# Side-chain chemistry at a helix and strand surface of a monooxygenase

A surface built from helices and a strand poses a mixed chemical problem. Nonpolar side chains, charged groups and peptide backbone lie close together, and a binder must compensate for the water it displaces from each polar group it covers. The target here is an antibiotic biosynthesis monooxygenase from Rhodobacterales, and its partner is a helical minibinder of 63 residues.

Target sequence: MYVVTVSLTAVAGRAAELRAVLAENAARSVADEPGCRRFDVCETEGAPGRFFLYELYDDRAAFDSHLATPHYAVFRDRSAALVQDKEVQTHVLDPR

Starting binder: MSKEKIKKILKDVSPDLSEADAENIVKNLLKNHKIESLEDLVEALKIQGVVDPKRIEEVLKKY

Predicted complex (target, then binder):
């Protein structure tokens, strides 16, 4: 399985807006993408405005499909002004 | 691949990016990816999800 982890820092004063946009993208991903197994949005403890996303897909092609969805395009457009820093890493899930 | 070439290609894919945004994207690309070829750059741009994947494919066919 294919894992994507994302670290985001909201622009000062925009954390609540970023949280809402992340939550909508996460909900639509799980509901509308058969290849999206899990999409968790976490707020980093002790660091207001920092978010961590854990995303689980069947394979890389499922992640590519996620990036091409209408709800991801909406997320990309809405989040552009809300995110100060974004780091995306990809992983292969160890089945053990 | 040089940082300057990566930035030039990024601006071709997304010409409305400000200089500051383009520099930040290039920094994140190089931090998270080893980019030695055009194919590596395409992969990194898709994974980071900061530009429309259709735009990536259209523009990079010319390179």
């Amino acid at each position: 399985m294919y894992v994507v982890t994302v670290s985001l820092t909201a622009v000062a004063g925009r954390a609540a807006e970023l949280r809402a946009v992340l939550a909508e993208n996460a909900a639509r991903s799980v509901a509308d993408e058969p290849g999206c197994r899990r999409f968790d949005v976490c707020e980093t403890e002790g660091a207001p405005g920092r978010f961590f996303l854990y995303e689980l897909y069947d394979d890389r092609a499922a992640f590519d499909s996620h990036l091409a969805t209408p709800h991801y395009a909406v997320f990309r457009d809405r989040s552009a002004a809300l995110v100060q820093d974004k780091e995306v890493q990809t992983h292969v899930l160890d089945p053990r | 691949m040089s940082k300057e070439k990566i930035k030039k290609i990024l601006k071709d894919v997304s010409p409305d990016l400000s200089e500051a945004d383009a520099e930040n994207i290039v920094k994140n690309l190089l931090k998270n990816h080893k980019i030695e070829s055009l194919e590596d750059l395409v992969e990194a741009l898709k994974i980071q999800g900061v530009v429309d994947p259709k735009r990536i494919e259209e523009v990079l066919k010319k390179y």

All structures are models, and every binding outcome is predicted from them rather than measured. Each candidate is made from and compared with the template, the best design up to that point. Changes always refer to the binder.

## The binder's helices and connecting loop

The first candidate carries K27R in helix 2, and computed binding stays about level. The positive charge is conserved, but neither this candidate nor the starting design can be placed reliably on the target. The starting design remains the template.

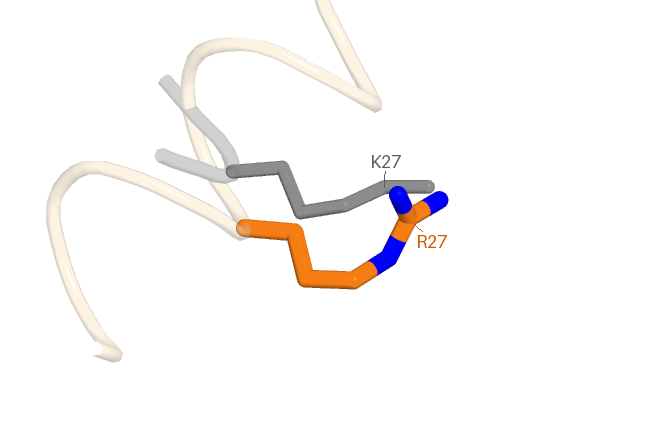
K27R, with the old side chain in gray and the new one in orange; target residues, blue in these close-ups, are too distant to appear here. The close-ups each come from a single predicted structure, whose polar contacts are dashed; some don't hold up in repeat predictions, and the text doesn't count them.

With K46M and I47T in helix 3, V51L in the following loop and P53R in helix 4, computed binding goes down. There is still no dependable binding mode to explain the decline, and the changes are discarded.

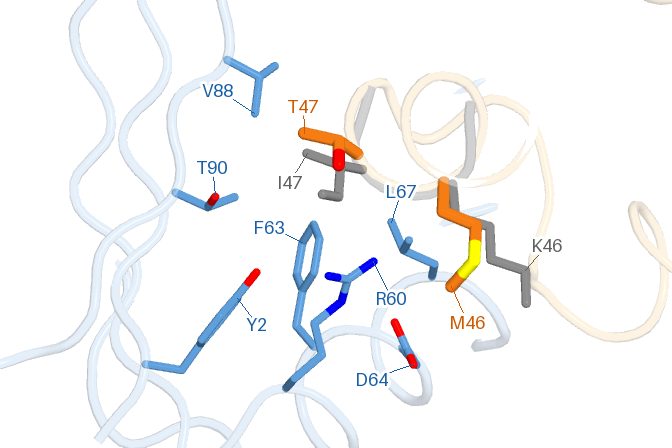
I47T and K46M, shown with target residues including R60, F63, L67, V88 and T90.

Combining N32Y, I47L, Q48R and D52Y also lowers computed binding. The set adds two aromatic rings and makes the binder more positive, but its placement stays too uncertain for any contact to be blamed. The template is unchanged.

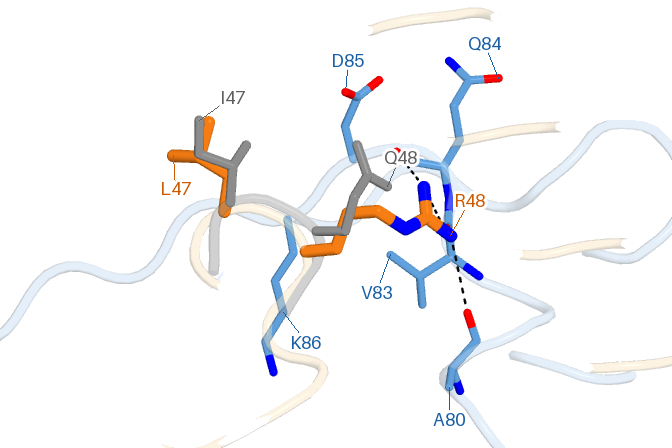
Q48R and I47L near target A80 and V83 to K86, with the old binder superimposed on the new pose.

Next comes V50S, in the loop after helix 3, and computed binding goes up. The binder now adopts a defined position, although S50 only grazes target R76. So light a contact hardly explains the gain; a small polar residue may simply suit this loop better than a branched, nonpolar one. S50 enters the template.

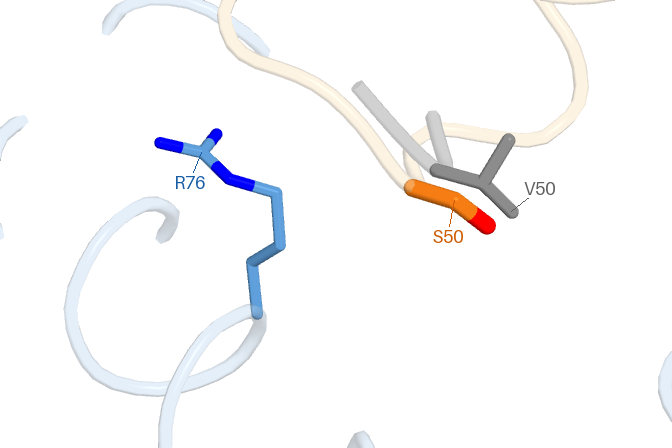
V50S beside target R76.

## Along the target strand

K27V leaves computed binding essentially unchanged. Binder K27 donates a hydrogen bond to the backbone of target Q84 and forms a salt bridge with target D85, whereas valine makes no lasting contact. The lysine's interactions may barely repay the cost of ordering and desolvating it. Valine is not adopted.

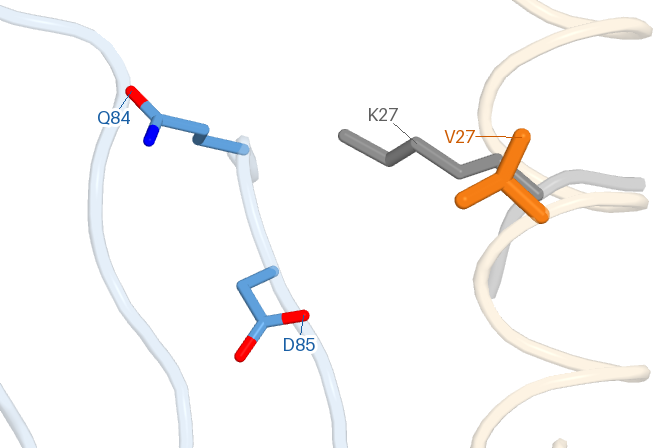
K27V with target Q84 and D85.

When K27R is tried again, now alongside S50, computed binding rises. Arginine has the same target partners as lysine, the Q84 backbone and the D85 carboxylate, but its broad guanidinium group may engage them with better geometry. The earlier neutral result suggests that this advantage depends on an already seated binder. R27 is carried forward.

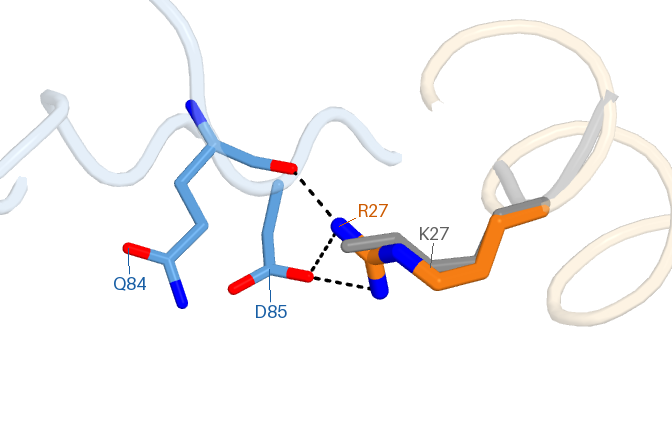
K27R with target Q84 and D85.

The candidate bearing D16K, E19D, D21I and Q48D raises computed binding and becomes the template. Binder positions 16 and 19 have no steady target contacts before or after. I21 packs against target A80 and A81, where aspartate reached only A80, and a nonpolar side chain plausibly suits these methyl groups. D48 keeps the hydrogen bond from its own backbone to target K86 but lacks the glutamine's bond to the K86 backbone. The salt bridge from binder E43 to target R60 also disappears. I21 is a reasonable source of the net gain, although no candidate isolates it.

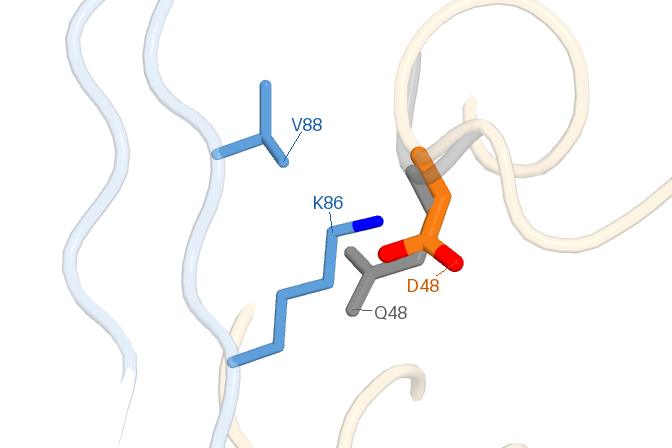
Q48D near target K86 and V88.

Computed binding goes down with N28S. In helix 2, the asparagine hydrogen-bonds to the backbone of target Q84 and K86 while resting against D85. Serine keeps only the K86 bond, probably because it is too short to span this stretch of strand. Binder P53 also loses its packing against target L67. The template retains N28.

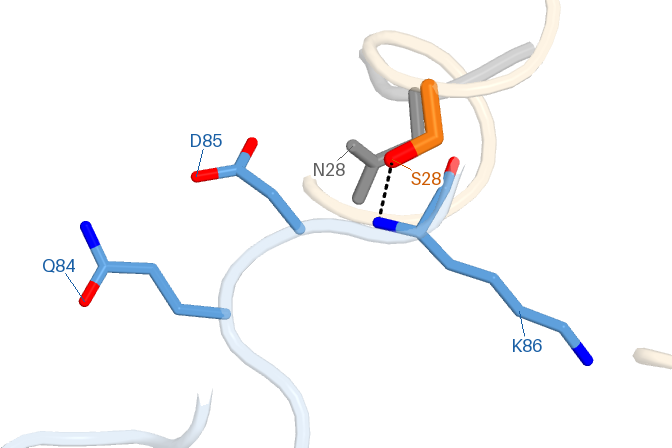
N28S alongside target Q84, D85 and K86.

Together, R27M, K46T and V51N send computed binding sharply down, and the binder no longer settles in a reliable position. Methionine cannot reproduce the polar bonds from R27 to target Q84 and D85. In the template, binder K46 only brushes target R60, F63 and L67, as V51 does target R76. Since valine was tolerated at position 27 earlier, losing those polar bonds may not be the whole explanation. None of the changes is kept.

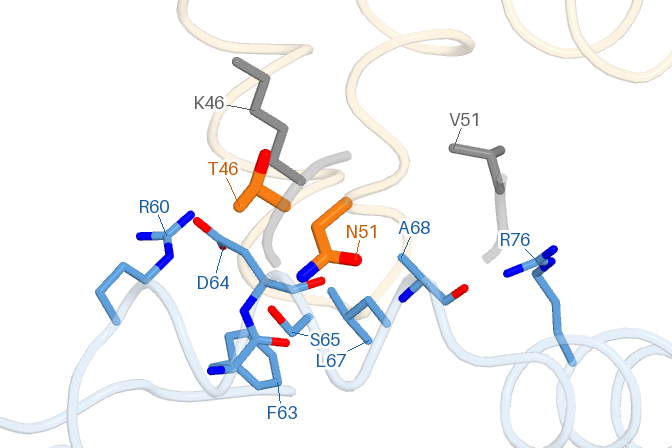
V51N and K46T, superimposed on the earlier design's pose, with target residues including R60, F63, L67 and R76.

## The margins of the interface

With V13I, S37T and V42A, computed binding goes up, and all three join the template. None of these positions touches the target steadily, before or after, but binder E43 regains its salt bridge with target R60. A small adjustment of helix 3, which holds both A42 and E43, is one possible cause.

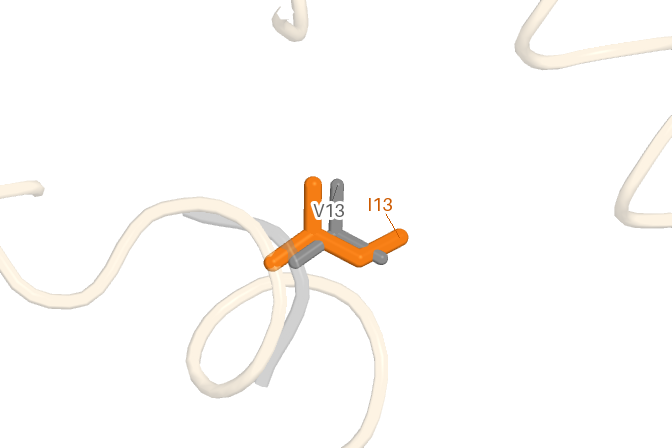
V13I, with no target residue near enough to show.

The loop change H33F makes little difference to computed binding. Neither ring holds a target contact, yet the interface shifts. Binder N28 gains packing against target K86 but loses its bond to the Q84 backbone, binder N32 gains a bond to the target V88 backbone, and binder I47 moves from target V88 to T90. These gains and losses may cancel, and the template stays as it is.

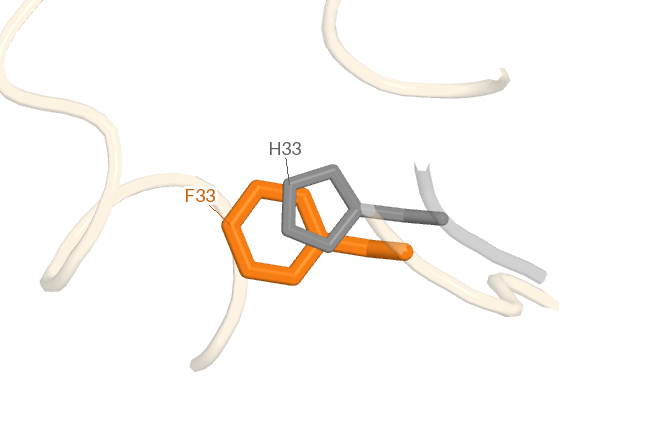
H33F, with no target residue within drawing range.

A large drop in computed binding follows K31L, E43D and P53L. Leucine removes the salt bridge from binder K31 to target D85. D43 keeps its charge but loses the bridge to target R60, perhaps for lack of reach. L53 lies against target L67, where proline lay against A68. The lost charge pairs are a plausible cause, though the three effects cannot be separated. The candidate is set aside.

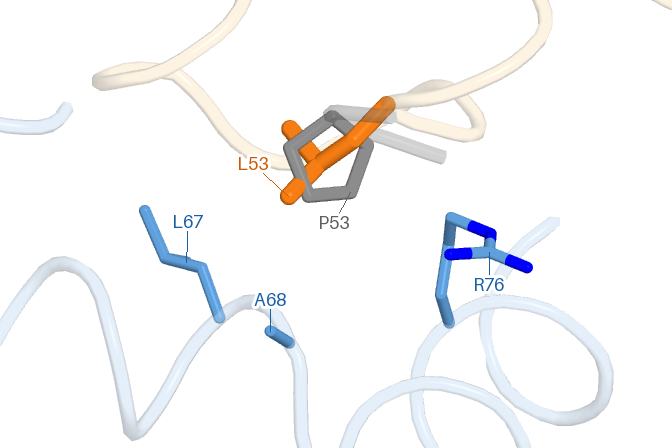
P53L among target L67, A68 and R76.

When K11M and S14A accompany H33F, computed binding goes up. None of the three has a persistent target contact. The gains at binder N28 and N32 and the shift of I47 recur as with H33F alone, but this time N28 keeps its bond to the target Q84 backbone. K11M, S14A or both therefore seem to help indirectly, possibly through the binder's own packing. All three changes are retained.

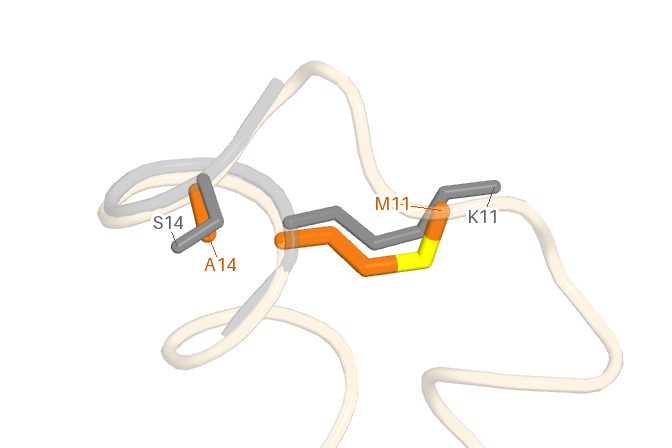
K11M and S14A, with no target residue close enough to appear.

## Backbone contacts at helix 2 and the end of helix 3

N24K brings computed binding down. The asparagine hydrogen-bonds to the backbone of target V83 and Q84, while lysine merely skims these residues and target V11. Binder R27 also loses its salt bridge with target D85, and binder N28 loses its Q84 bond and D85 packing. The compact amide appears to hold helix 2 in register with the strand, and N24 stays.

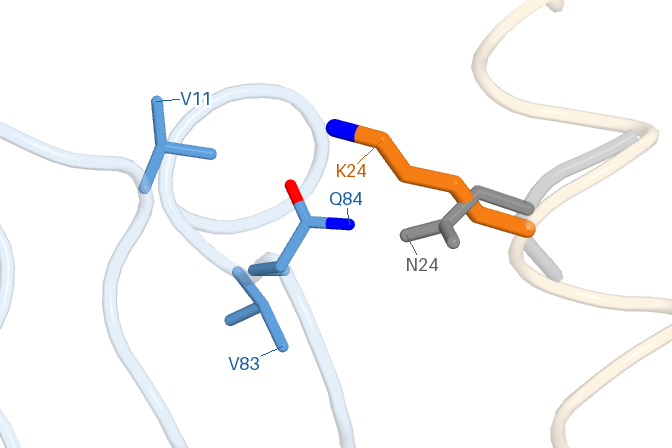
N24K with target V11, V83 and Q84.

For I21T, N24F and E43D together, computed binding falls steeply. T21 gives up the packing against target A80 and A81, and D43 again fails to pair with target R60. F24 lies against target V83, Q84 and D85, but its ring cannot replace the amide's hydrogen bonds. Binder N28 loses its contacts with target Q84 and D85, and binder N32 its bond to target V88. New packing and a salt bridge between binder K31 and target E87 apparently do not compensate, and the template stands.

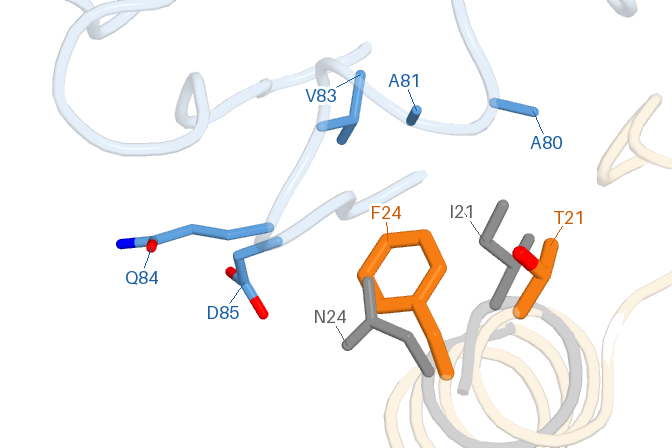
N24F and I21T with target A80, A81, V83, Q84 and D85.

Introducing D48Y, G49D and V51R drives computed binding far down and leaves no trustworthy placement. In the template, binder D48 engages target K86 through a backbone hydrogen bond and, by this stage, a salt bridge. The backbone of binder G49 bonds to target Y72, and binder V51 lightly touches target R76. Losing the charge at 48 or crowding position 49 could each contribute. These changes are dropped.

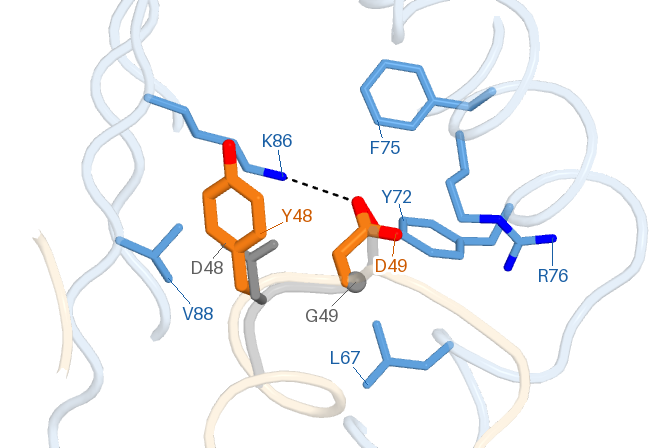
D48Y and G49D with target L67, Y72, F75, R76, K86 and V88.

On its own, G49Y lowers computed binding greatly, and the binder's position again becomes uncertain. Glycine permits close approach and unusual backbone angles, either of which its bond to target Y72 may require. That reading also fits the candidate containing G49D. The template keeps glycine.

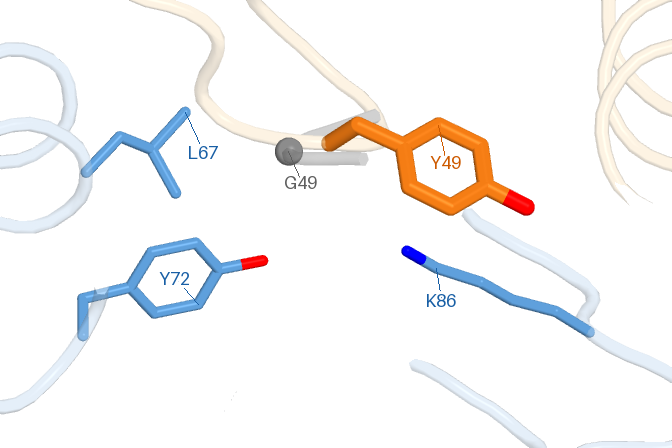
G49Y, superimposed on the earlier design's pose, with target L67, Y72 and K86.

## The interface as a whole

The best design carries K11M, V13I, S14A, D16K, E19D, D21I, K27R, H33F, S37T, V42A, Q48D and V50S. Its computed binding is far above that of the start, and its interface is predicted with confidence.

Final binder: MSKEKIKKILMDIAPKLSDAIAENIVRNLLKNFKIETLEDLAEALKIDGSVDPKRIEEVLKKY

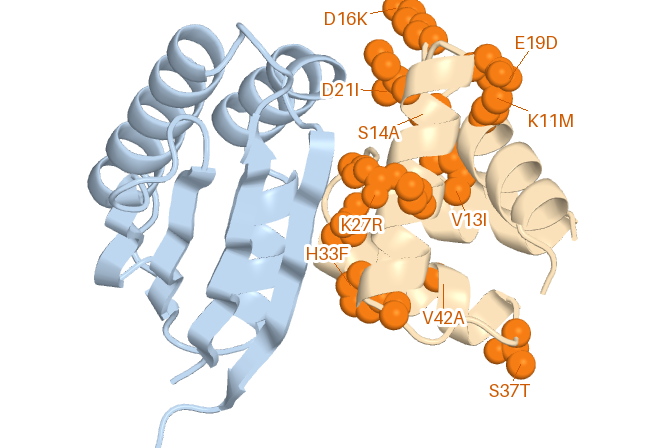
The final complex, with the target in pale blue, the binder in pale orange and side chains that differ from the start as orange spheres.

The predictions favor a binder whose helix 2 offers amide side chains to the target backbone between V83 and V88. Binder N24, N28 and N32 fill this role, with single changes supporting the first two. Beside them, binder R27 and K31 pair with target D85, and nonpolar I21 covers target A80 and A81. From helix 3, binder E43 and D48 meet target R60 and K86, while I47 rests against target T90. Beyond that helix, the models favor glycine at binder position 49 and serine over valine at 50, and they place P53 against target A68.

The predictions disfavor shortening binder N28, putting a long or bulky residue in place of N24, and adding bulk at G49. Shortening E43 or removing the charges at binder positions 31 and 48 also looks unfavorable, although that evidence comes only from combined changes. Positions away from the target deserve attention too, since changes there can raise computed binding, apparently by adjusting how the contact residues are presented.